User: I want to learn what makes a nanobody better against a spore coat protein from Clostridia. These are the two chains to start from.
Target, spore coat protein (possibly one domain of it): MSQQLSQKDLLYLTDHLDIEKQQVQMFTESANQCSDPQCKRMFQDIANMHQRHFDTLSKHISSGRMMS
Starting nanobody: QVQLQESGGGLVQPGGSLRLSCAASGRIFSKDKASWFRQAPGKEREFVAVAMGSGSDAFYADSVQGRFTVSRDDAKNTVYLQMNSLKPEDTAVYYCAIVVREGGVRRAAYWGQGTQVTVSS
Where on the target does the nanobody sit?

Reply: It sits mostly on helices, counting residues straight along each chain. One patch of the target runs from Gln7 through Leu10, Leu11 and Thr14 to Asp15, Leu17, Asp18 and Lys21. Beside it lie Phe54, Ser58, Ile61 and Ser62, with Gln4, Leu5 and Ser6 at the edge. Both the structures and the shifts in binding described here are computed predictions, not measurements.

The binder's Lys33, in CDR1, pairs its charge with the target's Asp15 and Asp18. In CDR2, Val50 and Met52 pack on the target's helix, Asp57 forms a salt bridge with Lys21, and Phe59 rests on Leu17, Phe54 and Ser58. In CDR3, Ala97 and Val99 reach Gln7, and Val99 also meets Leu11. Framework residues Phe37, Glu44, Phe47 and Trp111 add packing, while the backbones of Tyr60 and Asp62 hydrogen-bond to Ser62.

User: Start with CDR3. What does the mutation arginine 107 to proline do?

Reply: Arg107 has no steady contact with the target in the starting design. The mutation is expected to hurt, so the starting design remains the running best. Proline's position is not predicted with confidence, and the contacts don't explain the loss.

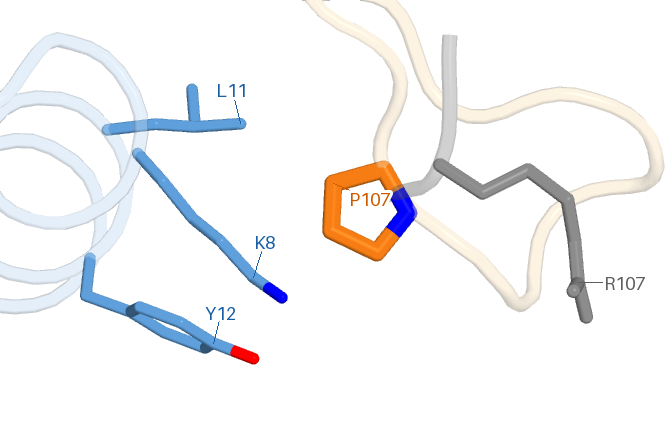
Arginine 107 to proline, laid onto the earlier design's pose near the target's Lys8, Leu11 and Tyr12, with the old side chain gray, the new one orange and the target's residues blue. Dashes in these pictures mark polar contacts in a single prediction; a bond that most other predictions lack is treated as absent in the text.

User: What about glutamate 102 to aspartate, in the same loop?

Reply: Glu102 makes no lasting contact with the target. Swapping it is expected to make next to no difference, and the running best stays as it is. Asp102 doesn't settle against the target either. The charge is kept and only the length changes, which probably matters little so far from any partner.

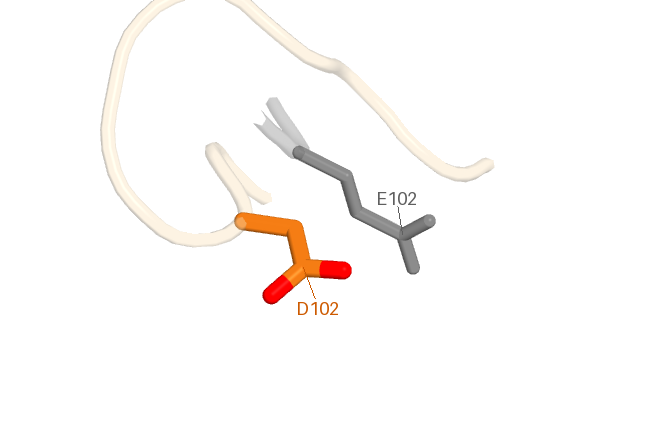
Glutamate 102 to aspartate, with no target residue close enough to be drawn.

User: Now CDR2, with two mutations together: aspartate 57 to glycine and phenylalanine 59 to leucine.

Reply: Asp57 holds the salt bridge to the target's Lys21, and Phe59 packs on Leu17, Phe54 and Ser58. Together the mutations are expected to hurt, and the design is dropped. The model is unsure where either new residue goes. Glycine has no charge to offer Lys21, a likely part of the problem, but this design can't separate the two changes.

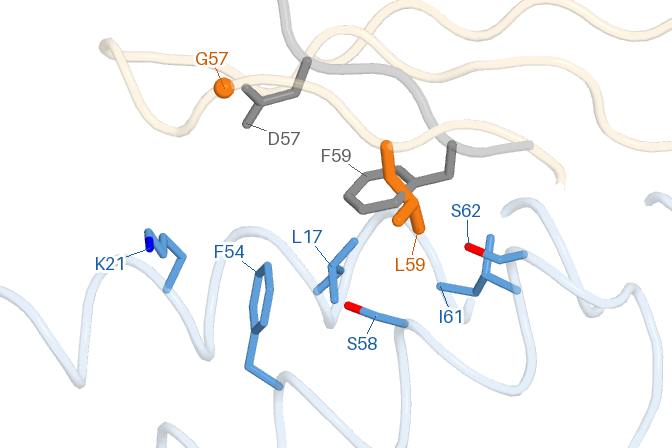
Phenylalanine 59 to leucine and aspartate 57 to glycine, near the target's Leu17, Lys21, Phe54, Ser58, Ile61 and Ser62.

User: And aspartate 57 to asparagine, with nothing else changed?

Reply: This tests the same salt bridge to Lys21 on its own. It too is expected to hurt, so the running best is unchanged. The pose around Asn57 is uncertain, but asparagine is nearly the same size as aspartate and carries no charge. Losing the negative charge opposite a lysine is the likely reason.

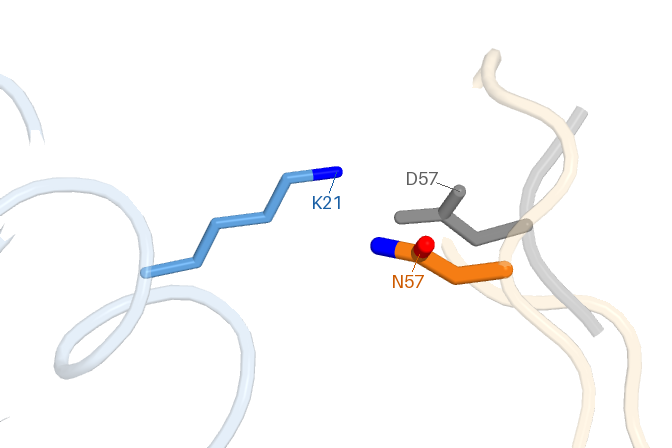
Aspartate 57 to asparagine, beside the target's Lys21.

User: Back to CDR3, then: valine 99 to leucine with valine 100 to glutamate.

Reply: Val99 packs on the target's Gln7 and Leu11, while Val100 touches nothing steadily. The pair is expected to help, and this design becomes the running best. Leu99 now packs on Leu10 and Leu11, and Glu100 just grazes Leu11, though Ala97 gives up its contact with Gln7. A larger greasy side chain probably suits the two target leucines, but the pair came together, so neither mutation can claim the gain.

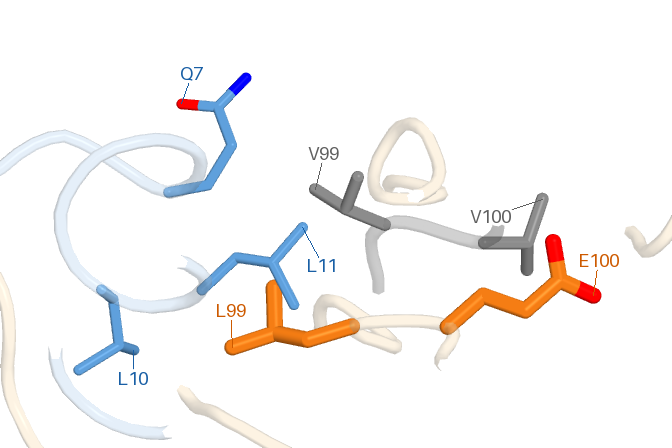
Valine 99 to leucine and valine 100 to glutamate, near the target's Gln7, Leu10 and Leu11.

User: On that new background, what does serine 35 to threonine do in CDR1?

Reply: Ser35 comes only lightly against the target's Leu10. The mutation is expected to hurt, and the running best stands. Where Thr35 sits is not predicted reliably. Threonine is slightly bulkier than serine, so there may be little spare room here.

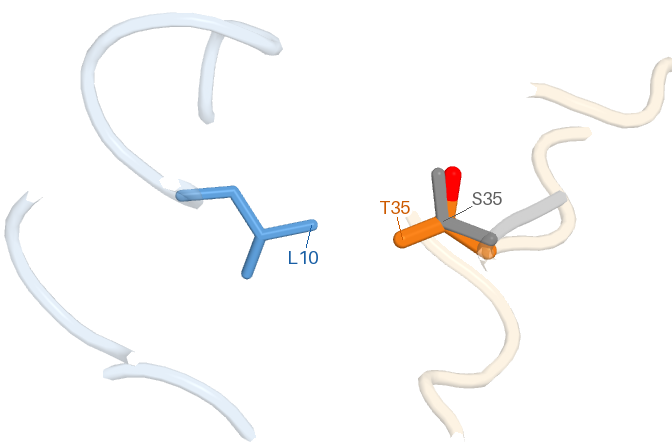
Serine 35 to threonine, near the target's Leu10.

User: Next, valine 50 to leucine along with leucine 99 to proline.

Reply: Val50, in CDR2, packs on the target's Leu10, and Leu99 packs on Leu10 and Leu11. This design is expected to hurt badly, and it isn't carried forward. Neither new residue has a trustworthy placement. Both mutations alter greasy contacts around Leu10, which may be why the drop is so large, but their shares can't be told apart.

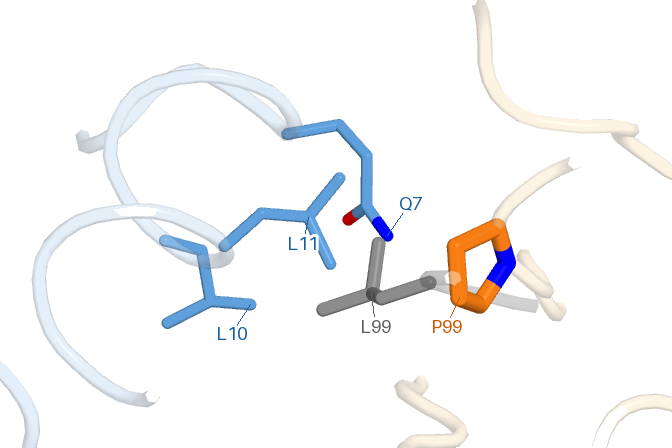
Leucine 99 to proline, near the target's Gln7, Leu10 and Leu11.

User: What if leucine 99 becomes phenylalanine, alone?

Reply: The same packing on the target's Leu10 and Leu11 is at stake. The mutation is expected to hurt, so leucine stays in the running best. Phe99 lacks a confident position. It is still greasy, but larger and aromatic, so size or shape is the likelier trouble.

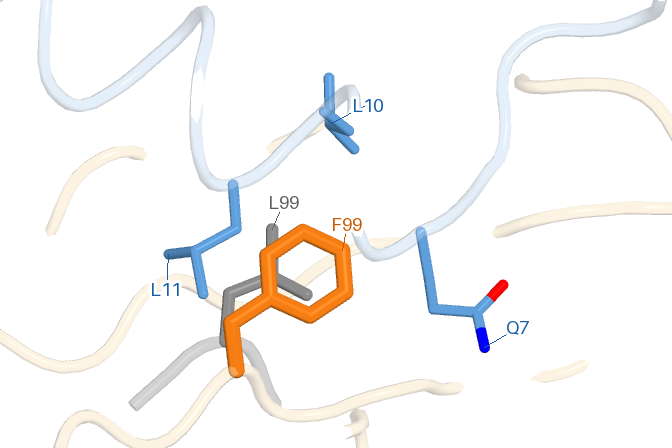
Leucine 99 to phenylalanine, near the target's Gln7, Leu10 and Leu11.

User: Two residues earlier, how about alanine 97 to valine?

Reply: Ala97 has no steady contact in the running best. The mutation is expected to help, and the design with Val97 takes over as the running best. Val97 makes a light touch on the target's Gln7, while Phe47 loses its packing on Leu5. The added greasy bulk may help, though so faint a contact is thin evidence.

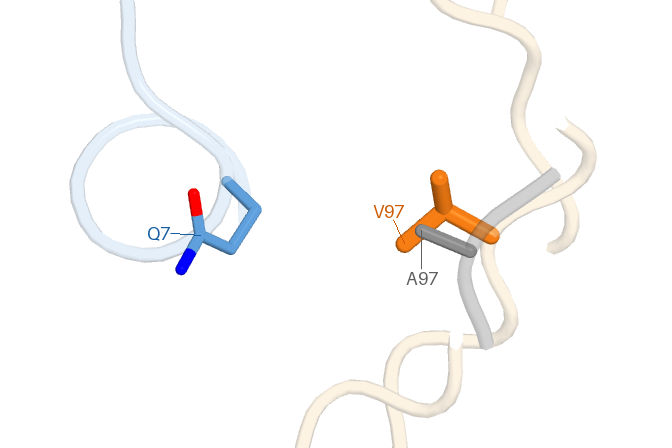
Alanine 97 to valine, near the target's Gln7.

User: Now four mutations at once: alanine 58 to threonine, phenylalanine 59 to isoleucine, arginine 107 to proline and alanine 109 to aspartate.

Reply: Ala58 touches nothing steadily. Phe59 packs on the target's Leu17, Phe54 and Ser58. Arg107 in this background packs on Leu11 and forms a salt bridge with Asp15, and Ala109 packs on Gln7. The set is expected to help, and it becomes the running best. Ile59 now packs on Ile61, Asp109 keeps to Gln7, and Thr58 and Pro107 have no steady contact. On paper more contact is lost than gained, so the contacts don't explain the gain. Proline 107 alone was expected to hurt the starting design, and its share here is unknown.

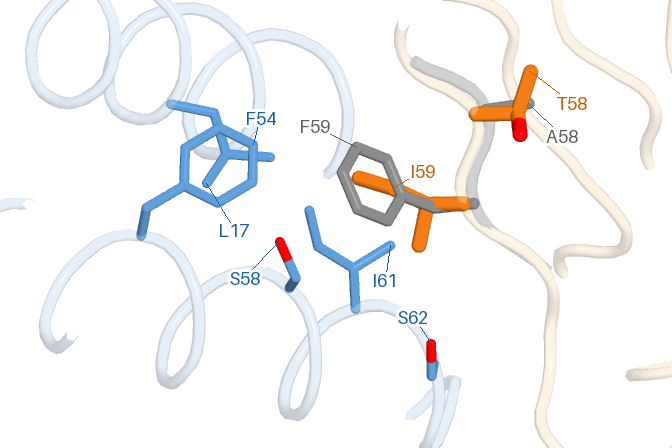
Phenylalanine 59 to isoleucine and alanine 58 to threonine, near the target's Leu17, Phe54, Ser58, Ile61 and Ser62.

User: With those four in place, what does valine 50 to phenylalanine do?

Reply: Val50 packs on the target's Leu10. The mutation is expected to hurt badly, and valine is kept. Yet Phe50 packs on both Leu10 and Thr14, and Lys33 gains a hydrogen bond to Thr14, while Met52 loses its packing there. More contact at one residue isn't a better interface overall. The ring is probably too bulky for this spot.

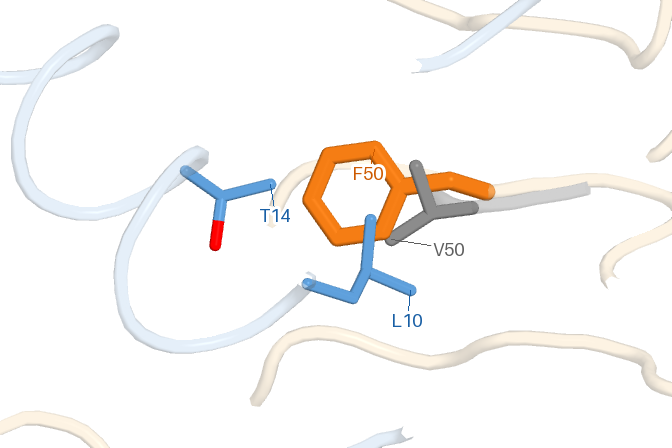
Valine 50 to phenylalanine, near the target's Leu10 and Thr14.

User: And serine 56 to glycine, also in CDR2?

Reply: Ser56 only brushes the target's Lys21. Removing its side chain is expected to help, and the glycine design becomes the running best. Gly56 has no steady contact with the target, so the contact list offers no reason for the gain. At least the serine's slight touch seems dispensable.

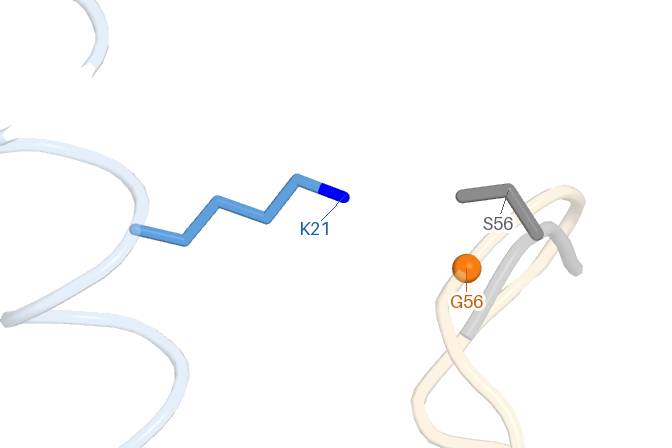
Serine 56 to glycine, near the target's Lys21.

User: Try isoleucine 59 to leucine together with valine 97 to aspartate.

Reply: Ile59 packs on the target's Ile61, and Val97 lightly touches Gln7. The pair is expected to hurt, and the running best is retained. Leu59 still packs on Ile61, and Asp97 even gains a hydrogen bond to Gln7. Elsewhere, Asp57 loses its packing on Phe54 and Asp109 its packing on Gln7. Those losses may outweigh the new bond, but which mutation causes them is unclear.

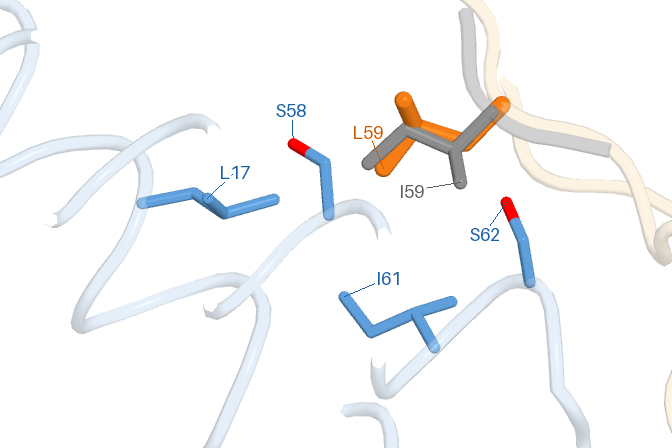
Isoleucine 59 to leucine, near the target's Leu17, Ser58, Ile61 and Ser62.

User: What about isoleucine 59 to tyrosine, by itself?

Reply: Again the contact in question is the one with the target's Ile61. Tyrosine is expected to hurt badly, so isoleucine stays. Tyr59 turns to Leu17 and Phe54, and Phe47 regains Leu5, but Met52 loses Leu17 and Asp57 loses Phe54. The large ring probably takes space its neighbors were using.

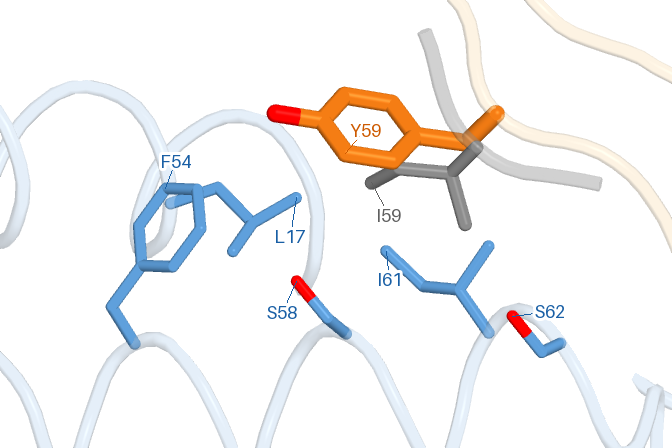
Isoleucine 59 to tyrosine, near the target's Leu17, Phe54, Ser58, Ile61 and Ser62.

User: Next, leucine 99 to valine with glutamate 100 to valine, which restores the starting residues at both positions.

Reply: Leu99 by now packs on the target's Gln7, Leu10 and Leu11, and Glu100 skims Leu11. Going back is expected to hurt badly, and the running best holds. The model can't place either valine with confidence. A smaller side chain at 99 probably fills the leucine patch less well, though the loss of Glu100's charge could contribute too.

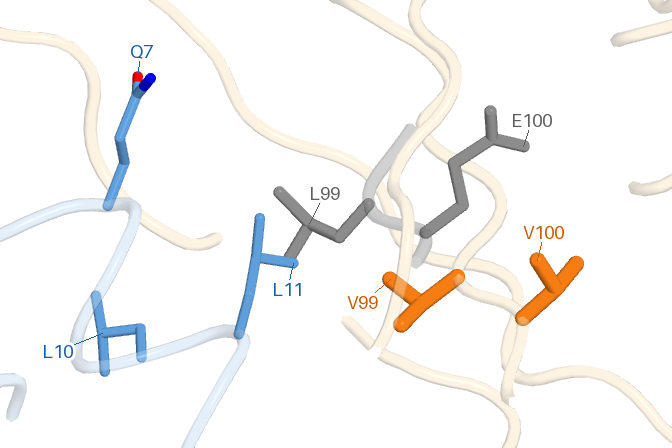
Leucine 99 to valine and glutamate 100 to valine, near the target's Gln7, Leu10 and Leu11.

User: Another set of four: lysine 33 to phenylalanine, methionine 52 to leucine, aspartate 57 to proline and glycine 104 to tyrosine.

Reply: Lys33 packs on the target's Thr14 and pairs with Asp15 and Asp18. Met52 packs on Thr14 and Leu17, Asp57 bridges to Lys21 and packs on Phe54, and Gly104 touches nothing steadily. The design is expected to hurt badly and is set aside. None of the four new residues has a dependable position. Two charged partners disappear at once, the likeliest cause, but the set can't be divided into shares.

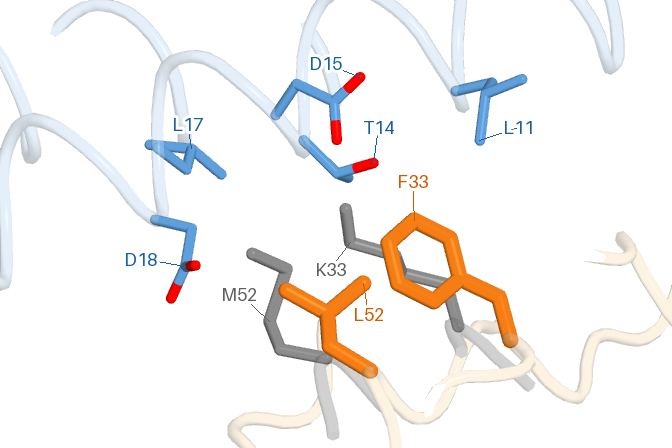
Lysine 33 to phenylalanine and methionine 52 to leucine, near the target's Leu11, Thr14, Asp15, Leu17 and Asp18.

User: And methionine 52 to leucine, aspartate 57 to proline, leucine 99 to alanine and glutamate 100 to aspartate?

Reply: The old contacts are Met52 on the target's Thr14 and Leu17, Asp57 with Lys21 and Phe54, Leu99 on Gln7, Leu10 and Leu11, and Glu100 lightly on Leu11. This combination is also expected to hurt badly, leaving the running best in place. Leu52 packs on Leu17, Asp18 and Phe54, and Pro57 on Lys21 and Phe54, but without the salt bridge. Ala99 and Asp100 have no steady contact, and Lys33 loses its bridge to Asp18. The missing charge at 57 and missing bulk at 99 are likely contributors, in unknown proportion.

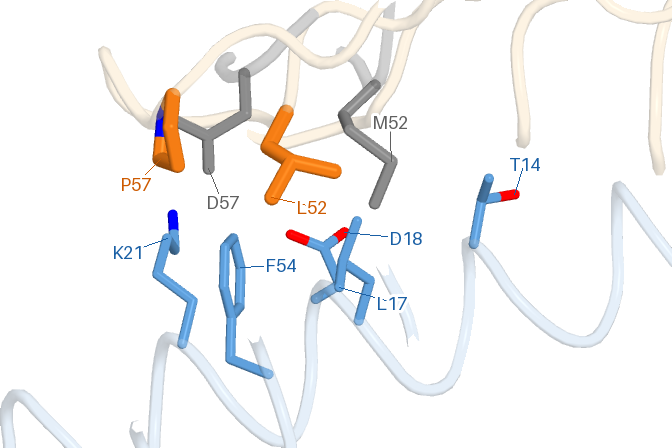
Methionine 52 to leucine and aspartate 57 to proline, near the target's Thr14, Leu17, Asp18, Lys21 and Phe54.

User: How about aspartate 109 to histidine, at the end of CDR3?

Reply: Asp109 packs on the target's Gln7. The mutation is expected to be roughly neutral, so the running best keeps its aspartate. His109 still packs on Gln7 and adds Lys8. Keeping the Gln7 contact may be why so little changes.

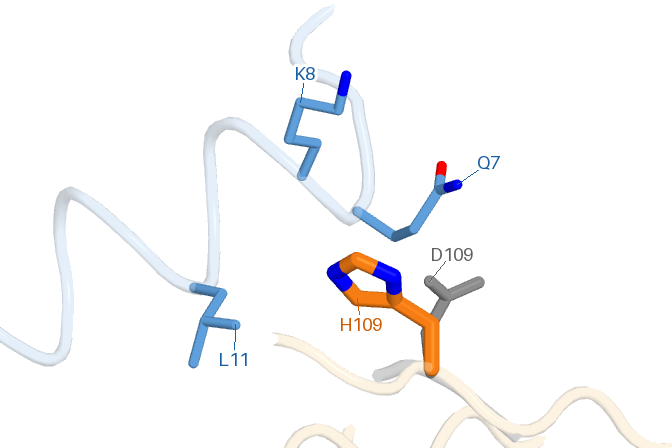
Aspartate 109 to histidine, near the target's Gln7, Lys8 and Leu11.

User: So which design comes out on top?

Reply: The best is the glycine 56 design, which also carries Thr58, Ile59, Val97, Leu99, Glu100, Pro107 and Asp109. Compared with the starting design, it is expected to help by a large margin, with moderate confidence in the predicted interface.
Best design: QVQLQESGGGLVQPGGSLRLSCAASGRIFSKDKASWFRQAPGKEREFVAVAMGSGGDTIYADSVQGRFTVSRDDAKNTVYLQMNSLKPEDTAVYYCVILEREGGVRPADYWGQGTQVTVSS

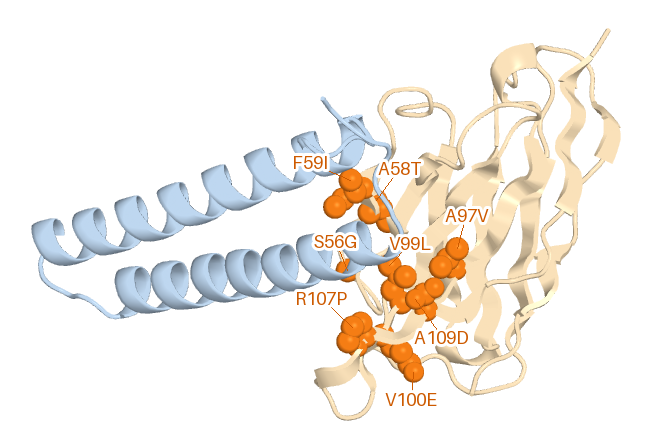
The whole final complex, with the target pale blue, the binder pale orange and the side chains that differ from the start shown as orange spheres.

User: What does this target want from a binder, then?

Reply: The predictions favor matching its charges first. An aspartate at binder position 57 faces the target's Lys21, and every replacement tried is expected to hurt, including asparagine alone. Lys33 faces Asp15 and Asp18. Its one replacement came within a set of four, so the case for keeping it rests mostly on its contacts. Arg101 also pairs with Asp15 in the best design, but it is untested.

Next comes a greasy side chain of the right size over Leu10 and Leu11. The predictions favor leucine at 99: phenylalanine alone is expected to hurt, as are the designs with proline, valine or alanine there, though those carried other mutations. Valine suits position 50, where phenylalanine alone is expected to hurt badly. Serine at 35 is better left small.

At 59, isoleucine works in the best design and tyrosine is expected to hurt badly there, while the evidence on leucine is mixed with other changes. Valine at 97 and glycine at 56 are each expected to help alone, though their contacts say little about why. Position 109 tolerates aspartate or histidine against Gln7. Glu100 and Pro107 arrived with other mutations, so their own worth remains open.

What to avoid is losing the charge at 57, or forcing large rings into positions 50, 59 and 99. A longer contact list is no guarantee either: phenylalanine 50 gains a contact and is still expected to hurt.